User: How can a small helical binder grip a surface that mixes acidic side chains, exposed backbone and only a little hydrophobic area? The target is a copper chaperone from Corynebacterium.

Target sequence: MDGGHVSESAGFHHIGRKRILSTKNYHVEGLTCANGVASVEDEIGIVAGTQGVDIDIETGRVTVTGEGFTDEEIIEAVANAGYKVSGR

The starting 72-residue minibinder: MPFRLLRQLWSLRRRLLRAPDDREARREFEELADEVEREIRRAEEEYDDRRYRVYRENLRDVYDIIRRILAQ

Model: Such a surface invites a mix of charge pairing, hydrogen bonding and close packing, which this binder supplies mainly from its first and third helices. Every structure and binding outcome here is computed, with no experimental measurement behind it. The starting sequence is the initial working design, and all mutations are in the binder.

User: Phe3 rests against the target's Asp42 and Ile46, while Glu57 has no stable contact. What do Phe3Gly and Glu57Asp do?

Model: Predicted binding is essentially unchanged, and the working design stays. Gly3 only grazes the target's Asp42, and Asp57 makes no lasting contact. The ring appears dispensable.

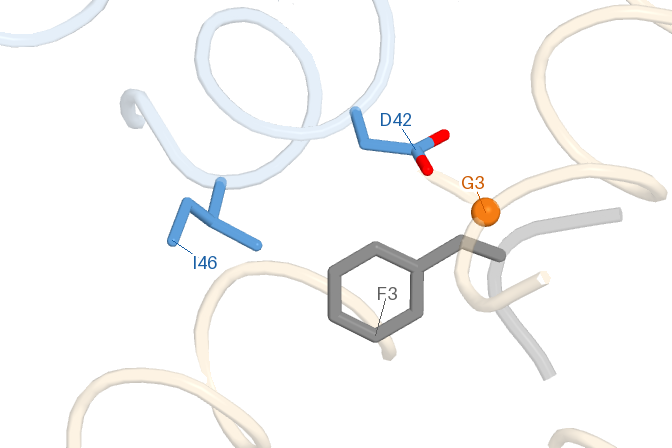
Phe3Gly beside target Asp42 and Ile46, with the old side chain gray, the new one orange and target residues blue. Dashes in these pictures mark polar contacts in a single prediction; the description keeps to bonds found in a majority of the models.

User: What about Trp10Ser with Arg13Tyr? Trp10 covers the target's Glu41, Gly45, Gly52 and Val53, and Arg13 touches its Thr65.

Model: The predicted loss is large, with no reliable bound arrangement. Glycines leave backbone exposed for a flat ring to lie on, and serine probably cannot cover that patch, though Tyr13 may also contribute.

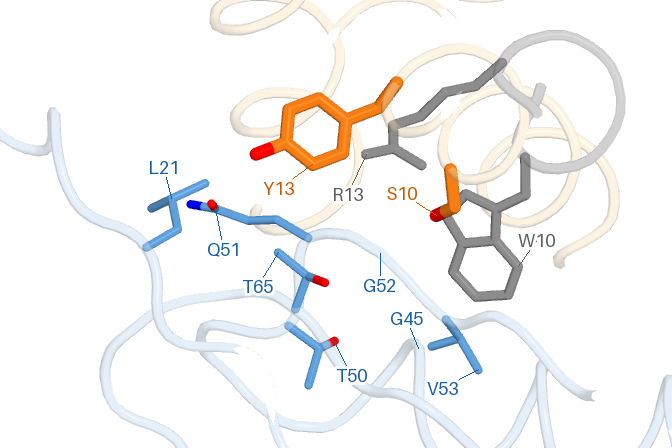
Trp10Ser and Arg13Tyr, with target residues including Gly45, Gly52, Val53 and Thr65.

User: Suppose Phe3Gly, removing the ring from the target's Asp42 and Ile46, comes with Leu70Ile, away from the interface?

Model: Predicted affinity holds about level, so neither is kept. Gly3 brushes the target's Asp42, and Ile70 stays uninvolved. The binder's Arg13 now meets target Gln51 and its Arg51 pairs with target Glu43, without evident net benefit.

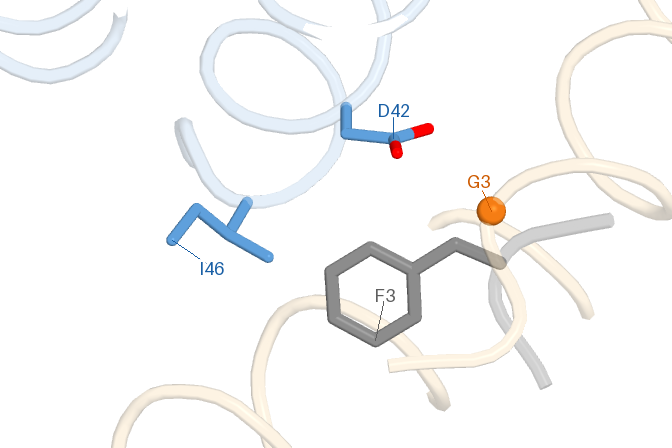
Phe3Gly near target Asp42 and Ile46.

User: And Trp10Tyr with Arg13Asn, changing the ring on the target's glycine patch and the contact with its Thr65?

Model: This design is a poorer predicted binder. Tyr10 hydrogen-bonds to the target's Thr50 and lies on Gln51, Gly52 and Val53, while Asn13 bonds to the backbone of that Gln51. The new bonds may not repay the ring's lost coverage of target Glu41 and Gly45.

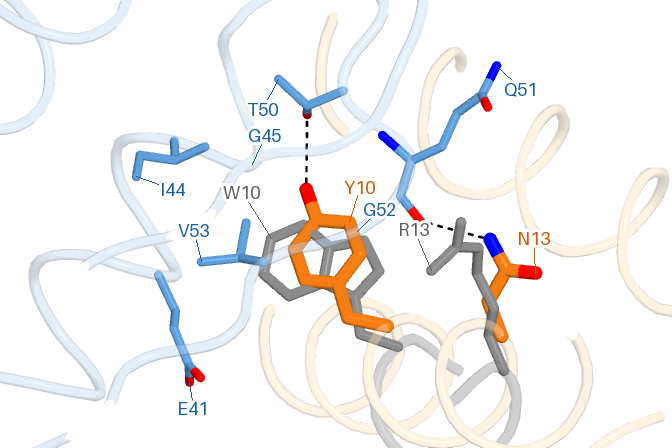
Trp10Tyr and Arg13Asn, with target residues including Gly45, Thr50, Gln51 and Val53.

User: Arg7 lies along the target's Glu41 and forms a salt bridge with its Asp42. The binder's Val54 sits on target Ile46, Val47 and Ala48. How do Arg7Asn and Val54Ile fare?

Model: They are predicted to weaken binding. Asn7 touches and hydrogen-bonds to the target's Glu41, but the salt bridge is gone. Ile54 retains target Ile46 and Ala48 while losing Val47. Either lost charge or altered fit could be responsible.

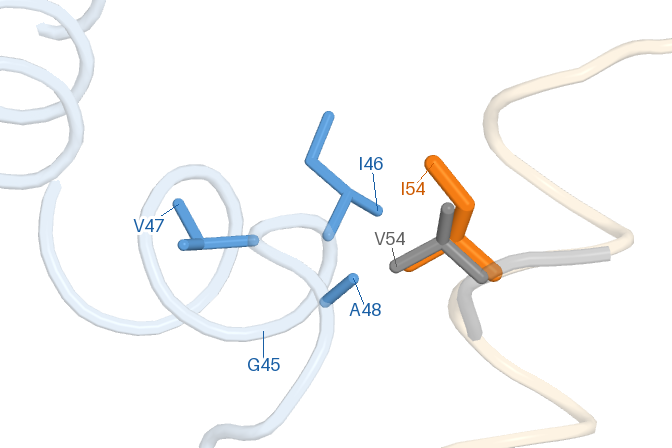
Val54Ile against target Gly45, Ile46, Val47 and Ala48.

User: Arg14 forms a salt bridge with the target's Asp54. Asn58 hydrogen-bonds to target Thr50 and the backbone of Gly45, Val47 and Gly49. What follows from Arg14Gln and Asn58Ala?

Model: The pair is predicted to destabilize the complex severely, leaving its geometry uncertain. Glutamine lacks the charge and alanine lacks the hydrogen-bonding amide, so two polar anchors probably fail together.

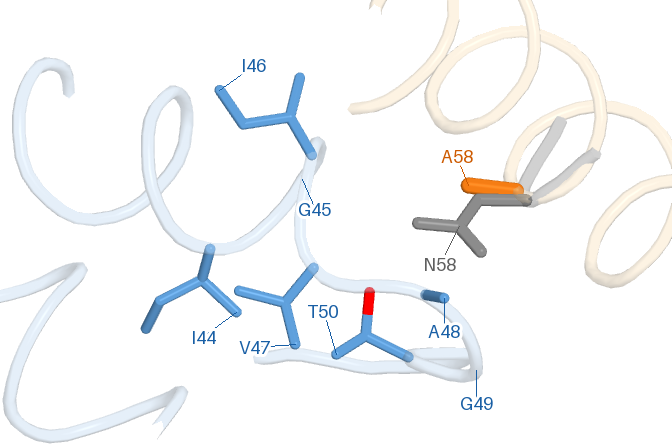
Asn58Ala overlaid on the earlier pose, beside the target stretch from Ile44 to Thr50.

User: How about Arg7Phe and Val62Ile? Arg7 meets the target's Glu41 and Asp42, and Val62 leans on its Gln51.

Model: Predicted affinity decreases sharply, and no convincing pose emerges. Phenylalanine cannot pair with a carboxylate, and isoleucine may crowd the target's Gln51, but this design cannot separate those effects.

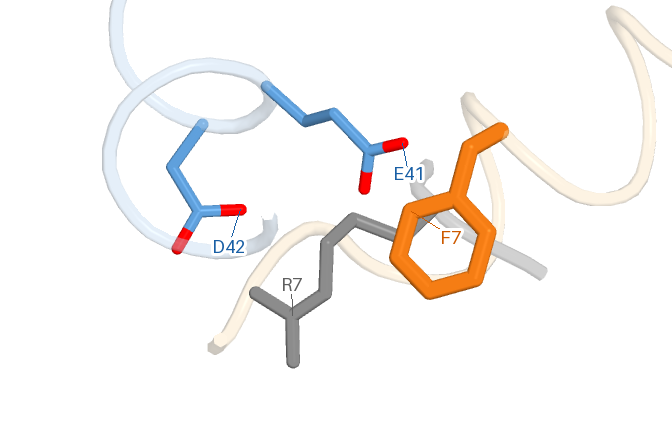
Arg7Phe near target Glu41 and Asp42.

User: What if Val62Ile, at the target's Gln51, accompanies Phe3His, at its Asp42 and Ile46?

Model: This is a far poorer predicted binder, with no dependable placement. Since position 3 tolerates losing its ring, suspicion falls on the extra bulk of Ile62, although histidine could bring its own penalty.

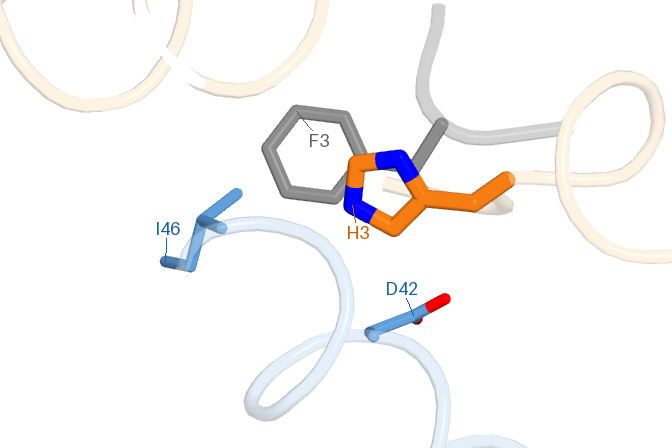
Phe3His beside target Asp42 and Ile46.

User: Trp10 spans the target's glycine patch, and the binder's Val54 meets target Ile46, Val47 and Ala48. What happens with Trp10Asn and Val54Ala?

Model: A large predicted loss follows, and the docking becomes uncertain. Both side chains shrink, which probably strips packing from both contacting helices.

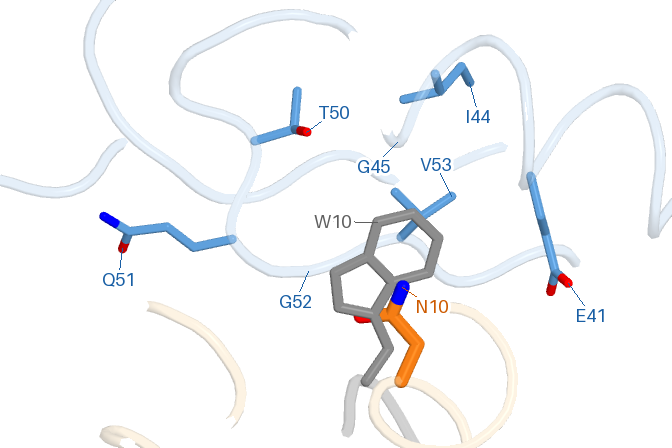
Trp10Asn, with target residues including Glu41, Gly45, Gly52 and Val53.

User: Take Arg7Phe, at the target's Glu41 and Asp42, with Tyr55Phe, where the tyrosine just skims its Gly45 and Ile46. What is the result?

Model: Predicted affinity decreases. Phe7 rests on the target's Glu41 without a salt bridge, and Phe55 keeps the same faint contacts, so lost charge is the likelier cause. A defined pose survives with Phe7 here, adding to the suspicion of Val62Ile.

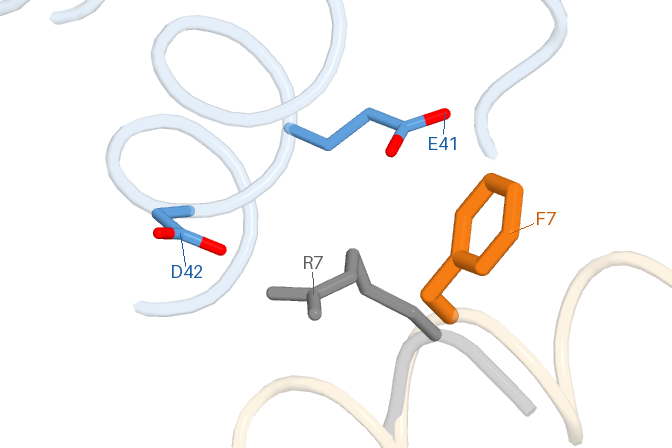
Arg7Phe with target Glu41 and Asp42.

User: And Tyr55Phe with Asn58Thr? Tyr55 is marginal to the interface, while Asn58 bonds to the target's Thr50 and nearby backbone.

Model: These are predicted to weaken binding greatly, with no trustworthy pose. Phe55 is compatible with docking in the previous design, which points toward Thr58. Its short, branched side chain probably cannot reproduce the amide's hydrogen bonds.

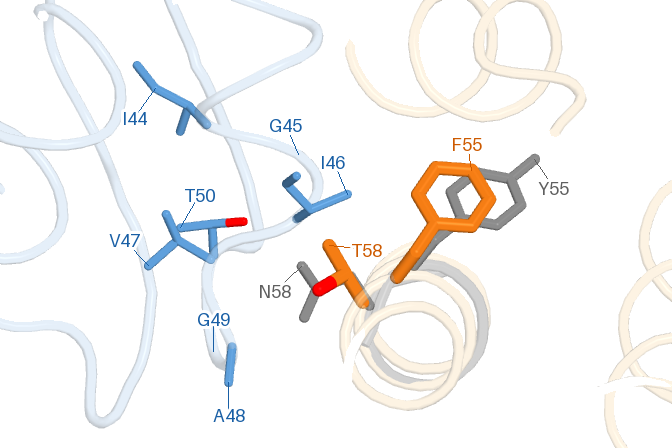
Asn58Thr and Tyr55Phe overlaid on the earlier pose, beside target Ile44 through Thr50.

User: The binder's Arg13 touches target Thr65, and its Arg51 lies against target Ile46. What do Arg13Val and Arg51Phe give?

Model: They give a steep predicted loss and no settled arrangement. Two long, flexible cations disappear beside an acidic target, and valine is also a weak helix former. Which matters most is unresolved.

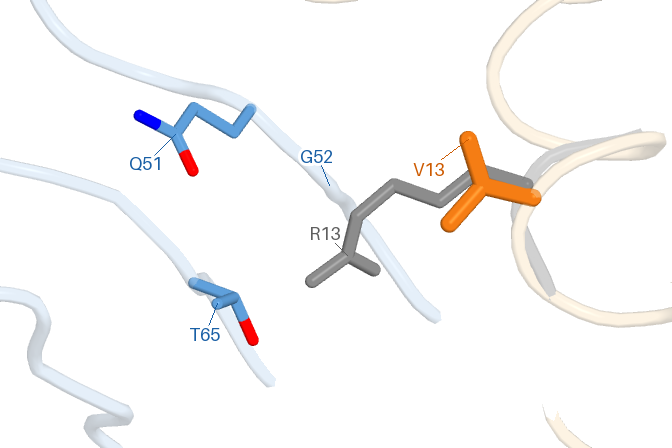
Arg13Val overlaid on the earlier pose, near target Gln51, Gly52 and Thr65.

User: What of Arg13Leu, at that Thr65 contact, with Asp61Asn, which changes a residue lacking steady contacts?

Model: The design is predicted to destabilize the complex. Leu13 only brushes the target's Gln51, and Asn61 remains out of contact. Leucine plausibly lacks the reach of arginine.

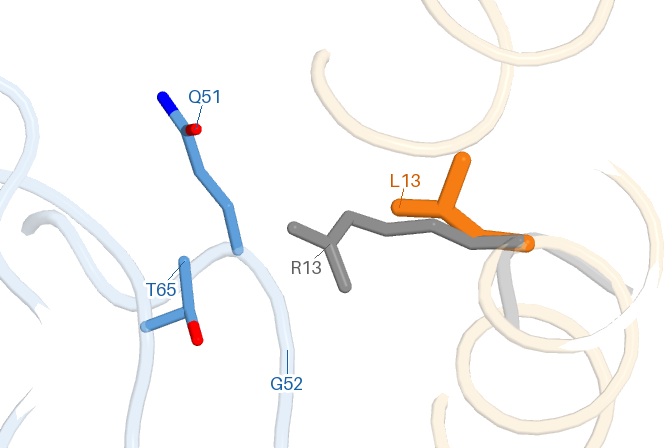
Arg13Leu near target Gln51, Gly52 and Thr65.

User: The binder's Arg51 contacts target Ile46, and its Ile65 contacts target Gln51. How do Arg51Leu and Ile65Tyr compare?

Model: They make a poorer predicted binder. Leu51 still meets the target's Ile46, but Tyr65 scarcely reaches its Gln51. Looser packing there, or the lost positive charge, could account for it.

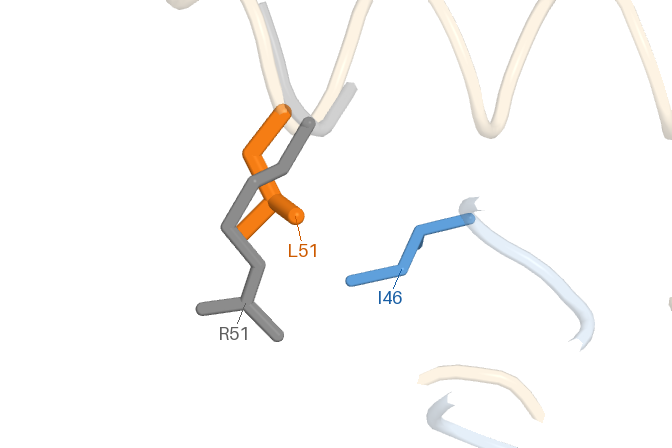
Arg51Leu beside target Ile46.

User: Pro2 has no steady contact, and Phe3 rests on the target's Asp42 and Ile46. What about Pro2Asp with Phe3Gly?

Model: The predicted gain is large, and this becomes the working design. Asp2 and Gly3 both merely graze the target's Asp42, so the contacts do not explain it. Phe3Gly makes little difference in its other pairings, suggesting that Asp2 or the combination matters. Aspartate may favor the start of the first helix, but that is conjecture.

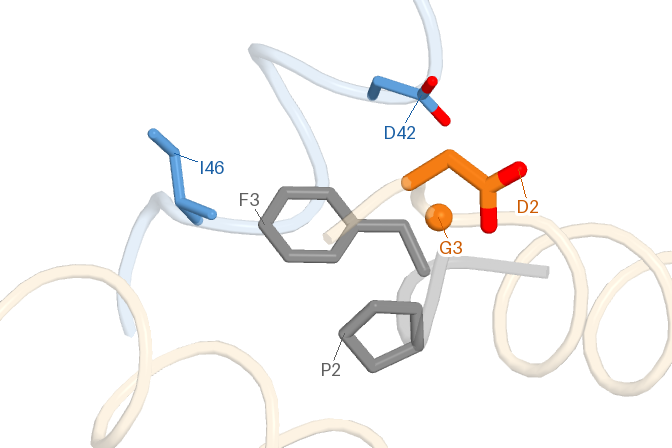
Pro2Asp and Phe3Gly near target Asp42 and Ile46.

User: Arg14 now bonds to the backbone of target Val53 as well as pairing with target Asp54, and Asn58 keeps its network around target Thr50. What do Arg14Met and Asn58Ala do?

Model: Predicted affinity decreases drastically, and the pose is no longer reliable. Methionine offers length without charge, and alanine cannot replace the amide. The same two polar anchors are probably lost, though their shares remain unknown.

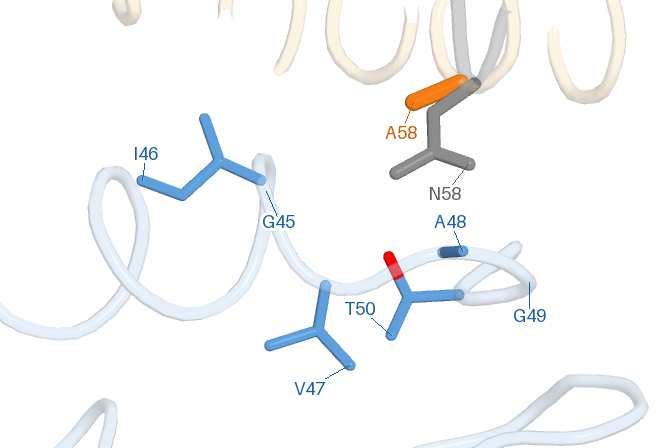
Asn58Ala overlaid on the earlier pose, beside target Gly45 through Thr50.

User: In this working design, the binder's Arg13 and Ile65 both lean on the target's Gln51. And with Arg13Leu and Ile65His?

Model: The result is a predicted loss. His65 hydrogen-bonds to the target's Gln51, but Leu13 hardly touches it. The binder's Met1 gains contact with target Ile46, while Arg14 loses its bond to the target's Val53 backbone and its packing on Asp54. Those losses may outweigh the additions.

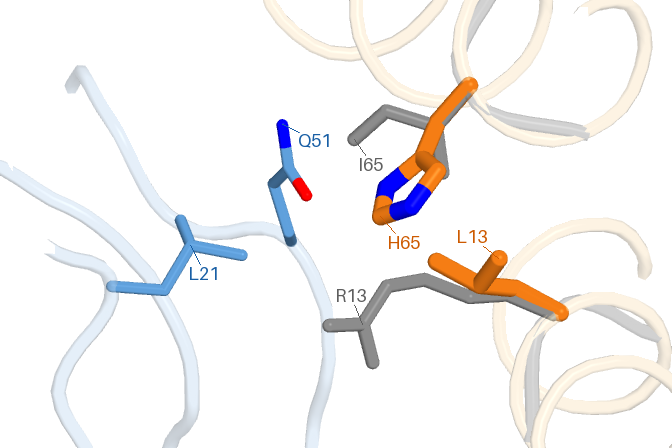
Arg13Leu and Ile65His near target Leu21 and Gln51, with the old binder overlaid on the new pose.

User: The binder's Arg41 and Ala43, in its second helix, have no steady target contact. What comes of Arg41Glu and Ala43Leu?

Model: They are predicted to strengthen binding, and both join the working design. Neither new residue engages the target, so direct contacts offer no explanation. An effect on the binder's own fold is possible, but neither mutation can be credited alone.

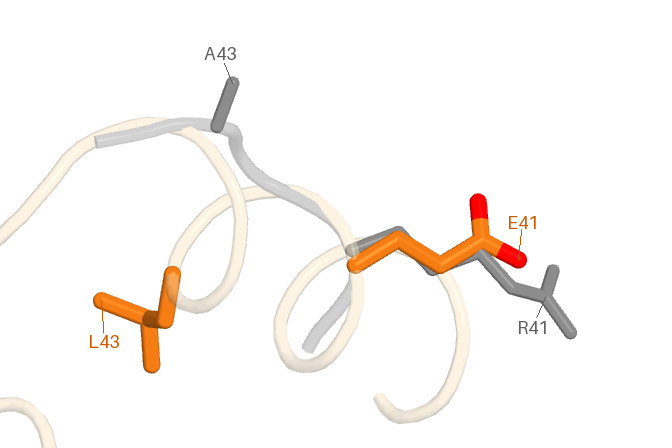
Arg41Glu and Ala43Leu, with no target residue near enough to be drawn.

User: Gly3 grazes the target's Asp42, and Trp10 covers its Glu41, Gly45, Gly52 and Val53. How do Gly3Pro and Trp10Ile fare?

Model: The design is a much poorer predicted binder, without a credible pose. Branched isoleucine probably cannot mimic the broad, flat ring, and proline may also constrain the nearby loop.

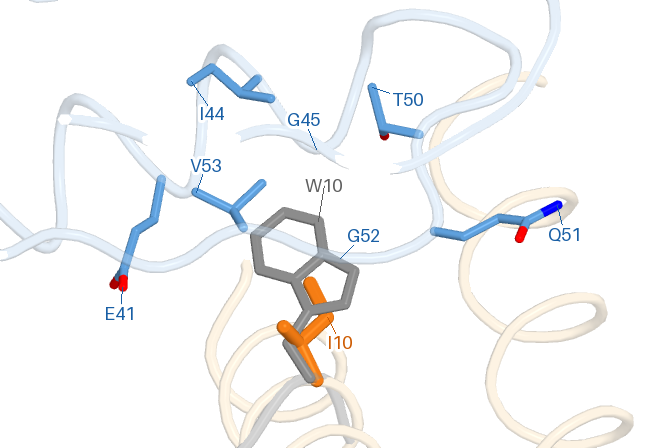
Trp10Ile overlaid on the earlier pose, with target residues including Glu41, Gly45, Gly52 and Val53.

User: Which design is best overall?

Model: It is the one carrying Pro2Asp, Phe3Gly, Arg41Glu and Ala43Leu, a far better predicted binder than the start, with a confidently modelled interface.

Its sequence: MDGRLLRQLWSLRRRLLRAPDDREARREFEELADEVEREIERLEEEYDDRRYRVYRENLRDVYDIIRRILAQ

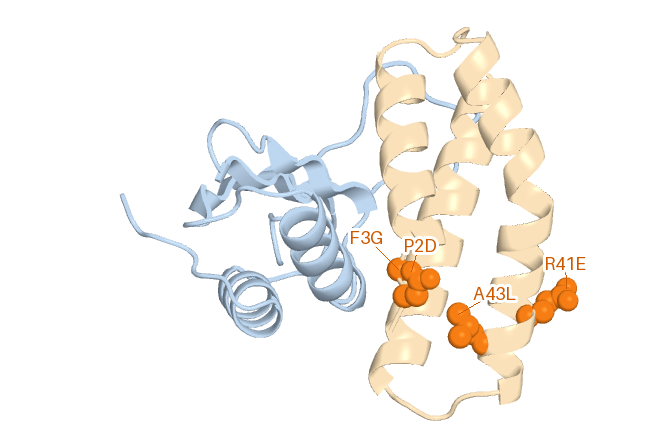
The whole final complex, with the target pale blue, the binder pale orange and side chains differing from the start as orange spheres.

User: What does this target want from a binder?

Model: The predictions favor a broad aromatic, Trp10, over the target's Gly45 and Gly52, and an amide, Asn58, bonding to its Thr50 and neighboring backbone. They favor Arg7 opposite the target's Glu41 and Asp42, and Arg14 opposite its Asp54.

Around these, the binder's Leu6 covers target Gly45, its Arg51 lies on target Ile46, and its compact Val54 fits target Ile46, Val47 and Ala48. The binder's long Arg13 and aliphatic Val62 and Ile65 surround target Gln51.

The predictions disfavor shrinking Trp10, replacing Asn58, removing the interface arginines or enlarging Val62, though paired mutations leave individual blame uncertain. The predicted gains come from the binder's N-terminal loop and second helix, with the central contacts preserved.